Reading the interface between a nanobody and a Streptomyces toxin domain

The surface covered by this nanobody consisted mostly of loops around a short strand, with exposed backbone and acidic side chains beside hydrophobic ones. It belonged to a polymorphic toxin type 24 domain-containing protein from Streptomyces. Every structure and binding outcome here was computed, and none was measured in an assay.

Target sequence: MPWCGIDLSSATPHSGRFPNSAKPNEVLVRGKHDGSVTAYAVYDDQGLPIKRVDVDPDSKPHGGVPAPHVLETTRNVNPKTGQTFLTWKKMPRPARPDELPQ

Starting nanobody: QVQLQESGGGLVQAGGSLRLSCAASGHTSSIKLMGWFRQAPGKEREFVGAISFHFDTTSYADSVKDRFTISRDNAKNTVYLEMNNLKPEDTAVYYCAAANRLSIKIRDESIYAYWGQGTQVTVSS

The two are predicted to dock like this:
């Protein structure tokens, strides 16, 4: 749903730090003890992280950018081997409305 | 496509106990969160407590913490609100509500798509 916020109902609950790899195409979601969502992480078709979205406005700023914000990777492919590797962008960005749950 | 039916309301003396039930029917597998709200005469509806099926957690408004307990019976698609040590201030219509999406605002009634009709709880002094 491109103009509605993200639907995380199929995302897998996760506690603690989001892992550096997961199942292909996985979305992991973290919540507070009260059941509200605080963050989620999206993984590509090779199980590498695409982004982490901190959705709770009360989360700490990251790099001076207040939540809700997004930490993203850049995917690169070694042209000789075809192996994918990633680099995290230095600065987060504000989350877009379509990246936020209700 | 989800219907909620509260039951168990009534008249009780201060210090007493009641258990409310919220039976869900229809497309119940879509429910991620169930909440209890209440509305006293002349007041806005307020959050009482919620149970998250997704994170397997419960939470409560400060005014009812340690007196009220939310539990579920998966076999019956039913959530309960056990109310102990009731006070006249607990007098209200109690509503059960359900959400089919995860949210950052579980205390906000706007995230709940389905609502019961309410059940009256009256606590006499």
């Amino acid at each position: 749903m491109p103009w509605c916020g993200i639907d995380l109902s199929s995302a897998t609950p996760h506690s603690g730090r989001f892992p550096n790899s997961a199942k292909p195409n996985e979305v992991l979601v973290r919540g507070k003890h009260d059941g509200s969502v605080t963050a989620y992480a999206v993984y590509d078709d090779q199980g590498l992280p695409i982004k982490r979205v901190d959705v709770d406005p009360d989360s700490k700023p990251h790099g001076g950018v207040p939540a809700p914000h997004v930490l993203e990777t850049t995917r690169n492919v070694n042209p000789k081997t075809g192996q994918t590797f990633l680099t995290w962008k230095k600065m987060p960005r504000p989350a877009r409305p379509d990246e936020l749950p209700q | 496509q989800v219907q909620l039916q509260e039951s168990g309301g009534g008249l009780v003396q201060a210090g007493g106990s009641l258990r409310l039930s919220c039976a869900a029917s229809g497309h119940t597998s879509s429910i991620k969160l169930m909440g209890w709200f209440r509305q006293a005469p002349g007041k806005e509806r307020e959050f009482v407590g919620a149970i998250s099926f997704h994170f397997d957690t419960t939470s409560y408004a400060d005014s009812v913490k340690d007196r009220f307990t939310i539990s579920r019976d998966n076999a019956k698609n039913t959530v309960y609100l056990e109310m102990n040590n009731l006070k006249p201030e607990d007098t209200a219509v109690y509503y059960c509500a359900a959400a089919n999406r995860l949210s950052i605002k579980i205390r906000d009634e706007s995230i709940y798509a389905y609502w019961g009709q309410g059940t009256q709880v009256t606590v006499s002094s």

Residues are numbered sequentially along each chain, without an antibody numbering scheme. At the start, the binder's CDR2 lay over target Ala11, Pro13 and the stretch from Val29 to Val37. Its CDR3 reached from target Asp7 across Val37 to Val55 and Gln102, while CDR1 touched target Ser9. Each round made replacements in the template, meaning the best design so far.

Round 1 tried F55I/T57S, a variant to drop, as it was predicted to bind far worse. Binder Phe55 had rested against target Pro13, Val29, Arg30, Gly31, Gly35 and Val37, while binder Thr57 hydrogen-bonded to the backbone of target His33 and Gly35. The variant had no reliable pose. Losing the broad ring was a plausible cause, but the replacements could not be separated.

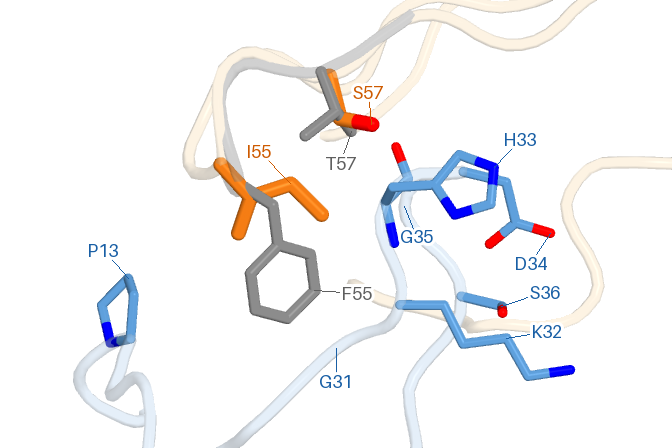
F55I/T57S laid onto the template's pose near target Pro13, Gly31 and His33, with old side chains gray, new ones orange and target residues blue. In every panel, a dashed line is a polar contact in that particular model; some don't hold up in repeat predictions, and the text doesn't count them.

Round 2 tried H54Y, and predicted affinity seemed about the same as the template's. Binder His54 had touched target Pro13 and hydrogen-bonded to the Ala11 backbone. Tyrosine kept both contacts, added a bond to the target's Thr12 backbone and leaned on Ala11 and Val29. The extra contacts brought no evident benefit.

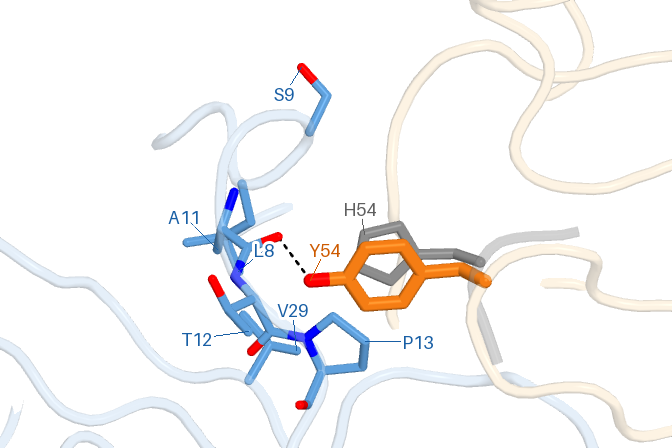
H54Y beside target Ala11, Thr12, Pro13 and Val29.

In round 3, I104S was expected to roughly keep the template's affinity. Binder Ile104 had packed against target Val37 and Val55. Serine gave that up but retained the main-chain hydrogen bond with target Gln102, suggesting that a large hydrophobic side chain was dispensable here.

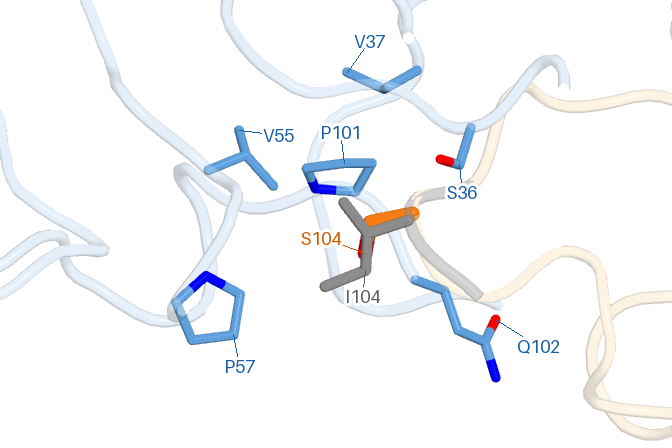
I104S near target Val37, Val55 and Gln102.

Round 4's H54L was a drop, with weaker predicted binding. Leucine could not reproduce the histidine side chain's hydrogen bonding, and no dependable pose emerged. Since tyrosine had been tolerated, the surface at target Ala11 and Pro13 might have suited a flat ring better than a branched chain.

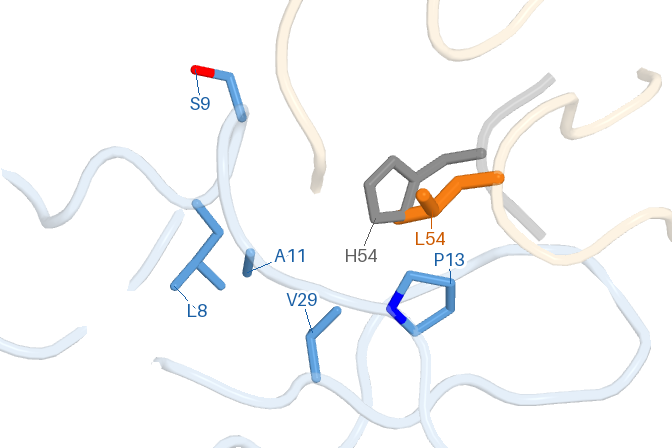
H54L beside target Ala11, Pro13 and Val29.

Round 5 combined R101Y/L102V, and modelled affinity appeared far lower. Binder Arg101 had formed a salt bridge with target Asp7, and binder Leu102 had nestled among target Leu8, Ser9, Val29 and Val37. The pair removed a charge and shortened a hydrophobic side chain, either of which could explain why the binder was no longer placed with confidence.

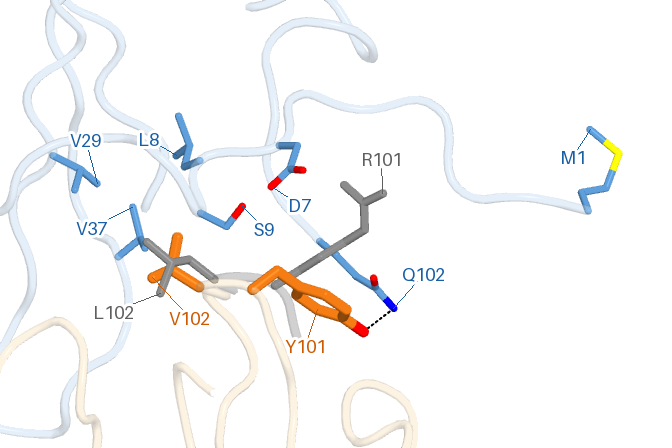
R101Y/L102V near target Asp7, Leu8, Val29 and Val37.

In round 6, F55S was predicted to lose a great deal of affinity, and its pose was uncertain. This single replacement isolated binder Phe55. Glycines such as target Gly31 and Gly35 leave backbone exposed for a ring to lie on, and a small polar serine presumably left that surface uncovered.

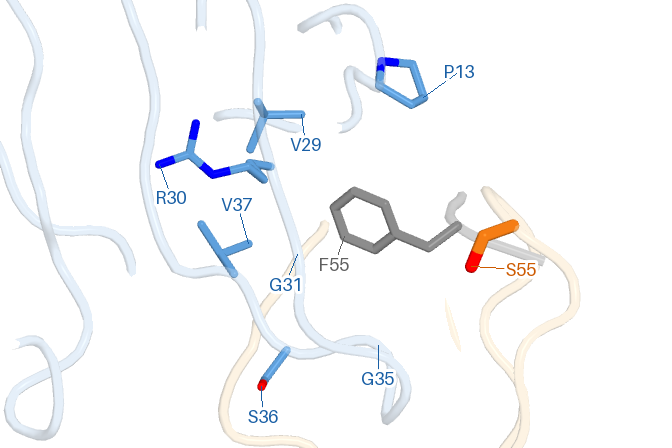
F55S laid onto the template's pose, near target Pro13, Val29, Gly31 and Gly35.

Round 7's S59K/I104L was a drop, computed to bind far worse. Binder Ser59 had sat against target Asp34, so lysine might have offered an attractive charge, yet no convincing pose formed. Its length might have crowded that loop, or leucine might have fitted target Val37 and Val55 poorly.

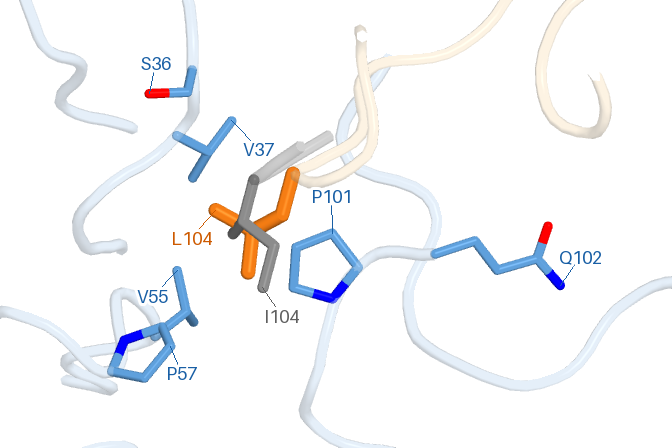
I104L near target Val37, Val55 and Gln102.

Round 8 tried I104S/I106Y, whose predicted affinity seemed far below the template's. Binder Ile106 had packed against target Asp34 and Ser36, and the variant had no trustworthy pose. Because I104S alone had been neutral, suspicion fell on the tyrosine, perhaps too bulky for this loop.

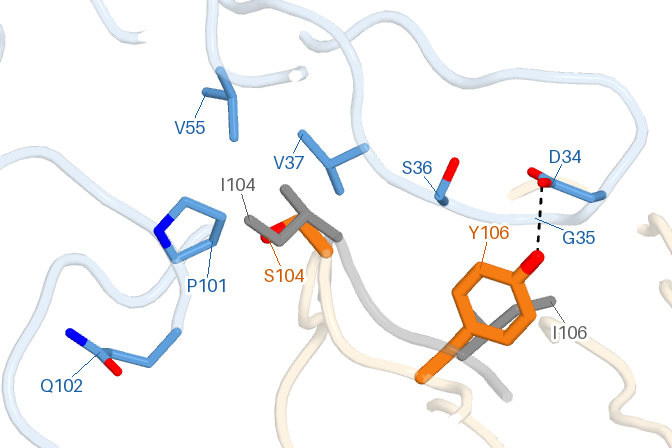
I104S/I106Y near target Asp34, Ser36, Val37 and Val55.

In round 9, L102M was expected to lose affinity. Methionine is hydrophobic too, but longer and more flexible, and the model could not settle on a pose. The hollow formed by target Leu8, Val29 and Val37 apparently favored leucine's shape.

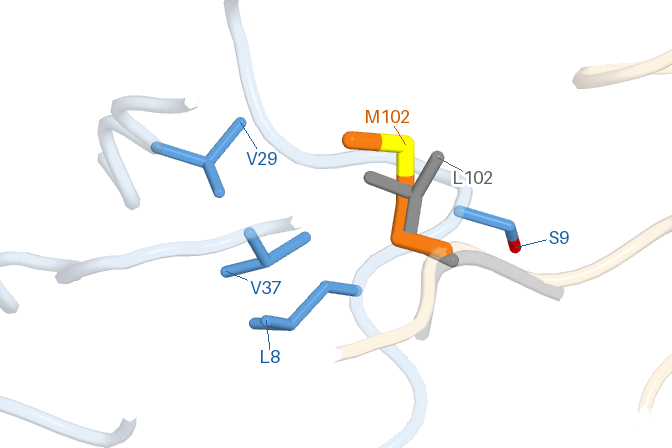
L102M among target Leu8, Ser9, Val29 and Val37.

Round 10's S103I was a drop, predicted to bind far worse. Binder Ser103 had paired its backbone with that of target Val37 and hydrogen-bonded to the Gln102 backbone. Isoleucine gave no reliable pose, probably because it removed the hydroxyl and added bulk where the chains ran close together.

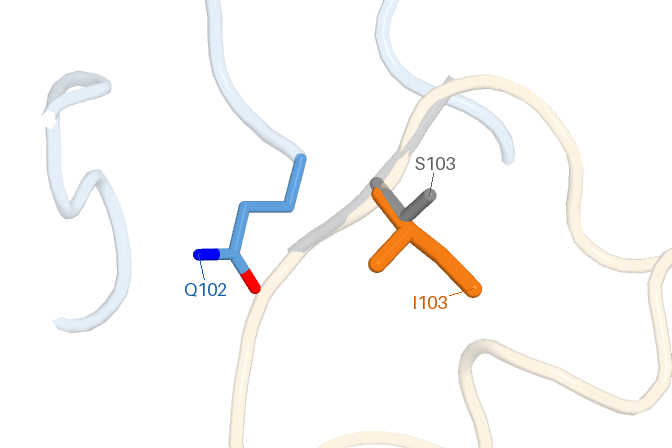
S103I beside target Gln102.

Round 11 tried F55W/I111L, and computed affinity appeared lower, with the pose in doubt. Binder Ile111 had only grazed target Gln102, whereas binder Phe55 was extensively packed. An oversized tryptophan was therefore the likelier cause, although neither replacement was tested alone.

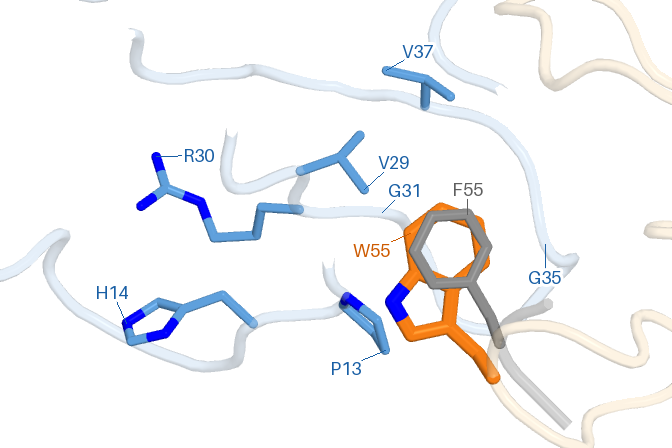
F55W near target Pro13, Val29, Gly31 and Gly35.

In round 12, R101K was predicted to hold roughly the template's affinity. Lysine preserved the salt bridge with target Asp7, and its packing shifted from that residue to target Trp3. Either long, positive side chain seemed adequate.

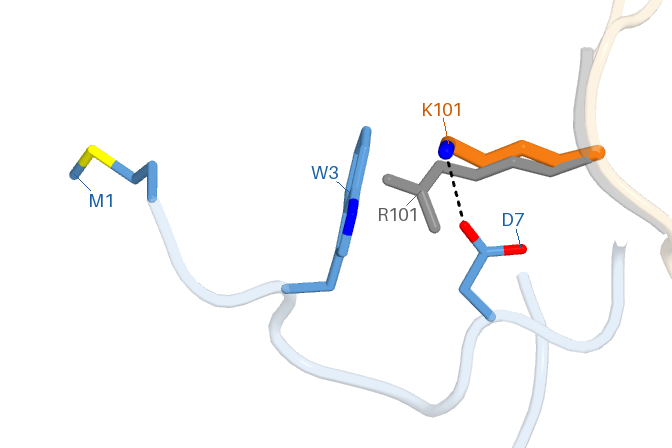
R101K near target Trp3 and Asp7.

Round 13's S103D/I106E was a drop, with far weaker modelled binding and no credible pose. One carboxylate replaced the serine that bonded to target Gln102, the chain's last residue, and the other replaced the isoleucine beside target Asp34. Repulsion from the terminus or the aspartate was plausible, though neither was isolated.

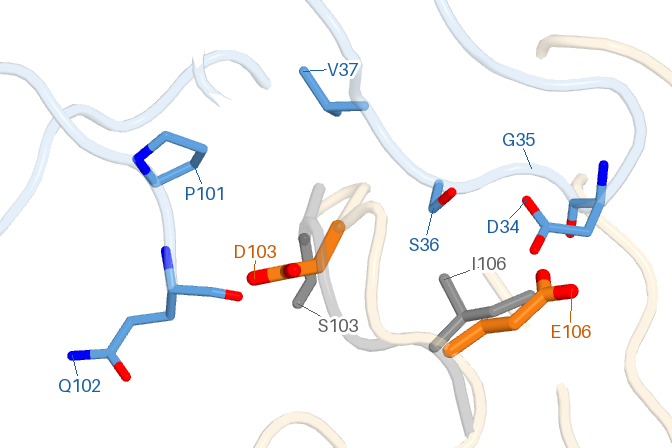
S103D/I106E laid onto the template's pose, near target Asp34, Ser36 and Gln102.

Round 14 tried R101G/S103I, and predicted affinity seemed far lower. Glycine removed the charge facing target Asp7, and no firm pose remained. However, S103I alone had already caused a large predicted loss, so this round said little about binder position 101.

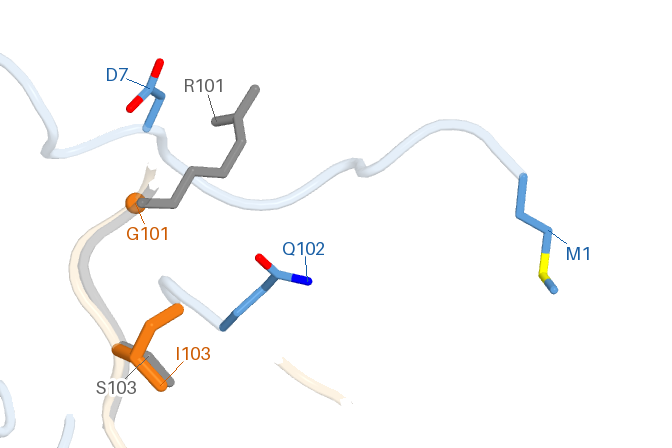
R101G/S103I near target Asp7 and Gln102.

In round 15, I104T/I106V was predicted to gain affinity, and it became the template. Binder Thr104 still touched target Val55, though the packing on Val37 and the main-chain bond to Gln102 were absent from this model. Binder Val106 kept target Asp34 and Ser36 and added Gly35. Smaller side chains might have let CDR3 settle closer, but the credit belonged to the pair.

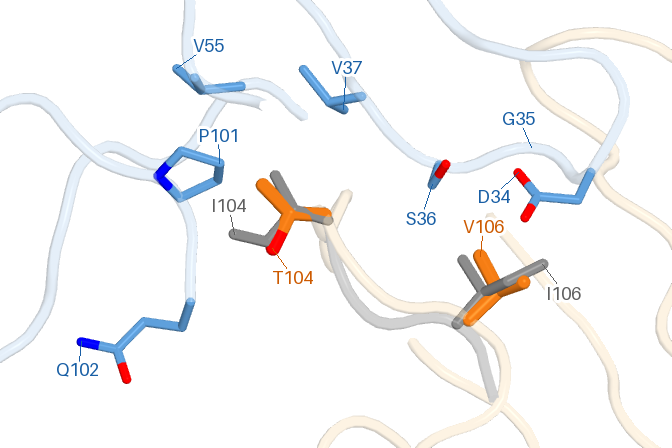
I104T/I106V near target Asp34, Gly35, Ser36 and Val55.

Round 16's L102Y was a drop, expected to bind far worse than the new template. Binder Leu102 had been packed against target Leu8, Val29 and Val37, and tyrosine produced no dependable pose. As with methionine, a differently shaped side chain apparently did not fit there.

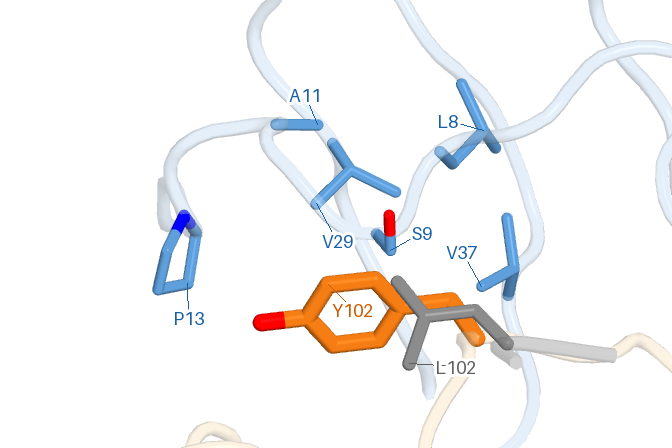
L102Y among target Leu8, Val29 and Val37.

Round 17 tried H54F, whose predicted affinity seemed higher, so it was carried forward. Phenylalanine gave up histidine's bond to the target's Ala11 backbone and lay against Ala11, Thr12, Pro13 and Val29. Binder Thr58 gained a backbone hydrogen bond to target His33, while binder Phe55 lost contact with target Val37. Ring packing appeared to matter more than hydrogen bonding. Tyrosine's hydroxyl might have offset that benefit earlier, though it was tested on a different template.

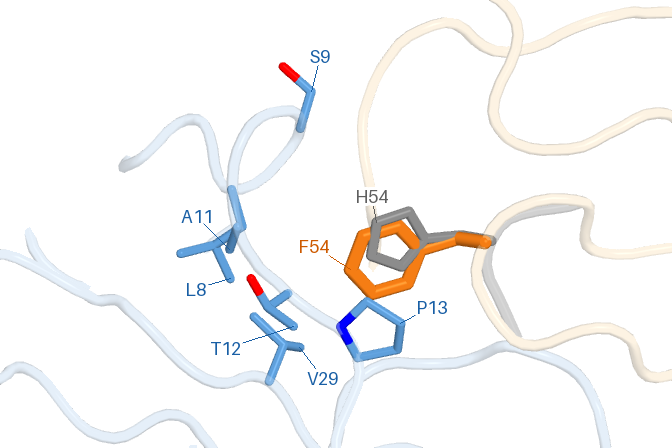
H54F beside target Ala11, Thr12, Pro13 and Val29.

In round 18, N100S/I111P was expected to keep about the same affinity, and the template stood. Binder position 100 only brushed target Ser9, before and after. Proline lost binder Ile111's packing on target Gln102, and binder Thr104 lost the hydrogen bonds it made to Gln102 in this template. The contacts did not explain why these losses cost so little.

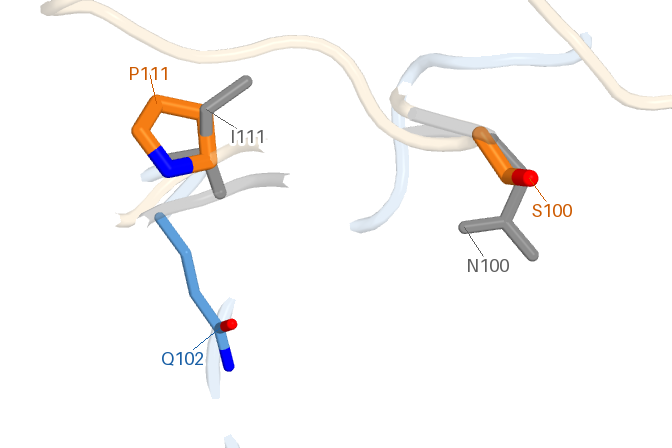
N100S/I111P near target Gln102.

The best design overall was H54F/I104T/I106V. It was predicted to bind far better than the starting nanobody, with moderate confidence in its modelled interface.

Final nanobody: QVQLQESGGGLVQAGGSLRLSCAASGHTSSIKLMGWFRQAPGKEREFVGAISFFFDTTSYADSVKDRFTISRDNAKNTVYLEMNNLKPEDTAVYYCAAANRLSTKVRDESIYAYWGQGTQVTVSS

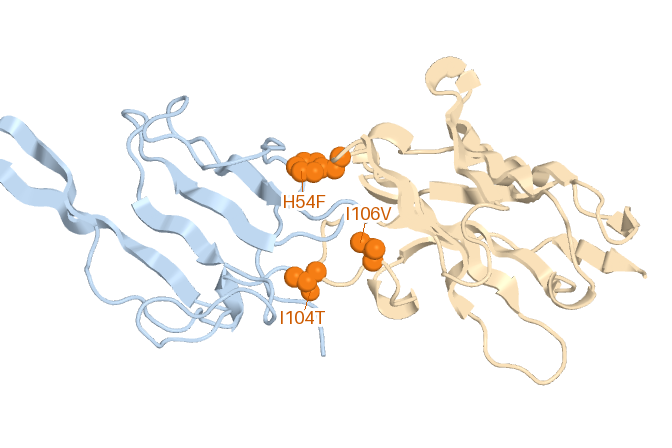
The whole final complex, with the target pale blue, the binder pale orange and side chains that differ from the start as orange spheres.

The predictions favored a binder that covered the target's Pro13 and Val29 surface with phenylalanines at CDR2 positions 54 and 55. In CDR3, they favored leucine at 102 against target Leu8 and Val37, and serine at 103 bonding to the backbone of target Val37 and Gln102. Arginine or lysine suited binder position 101 near target Asp7, although the final model showed packing there without the salt bridge. The compact pair of binder Thr104 and Val106 suited target Val55 and the loop from Asp34 to Ser36.

The predictions argued against leucine at binder position 54, serine at 55, methionine or tyrosine at 102, and isoleucine at 103. On the weaker evidence of paired replacements, they also discouraged isoleucine or tryptophan at 55, tyrosine at 106, and acidic side chains at 103 and 106. Throughout, a close fit in shape appeared to count for more than added bulk or extra hydrogen bonds.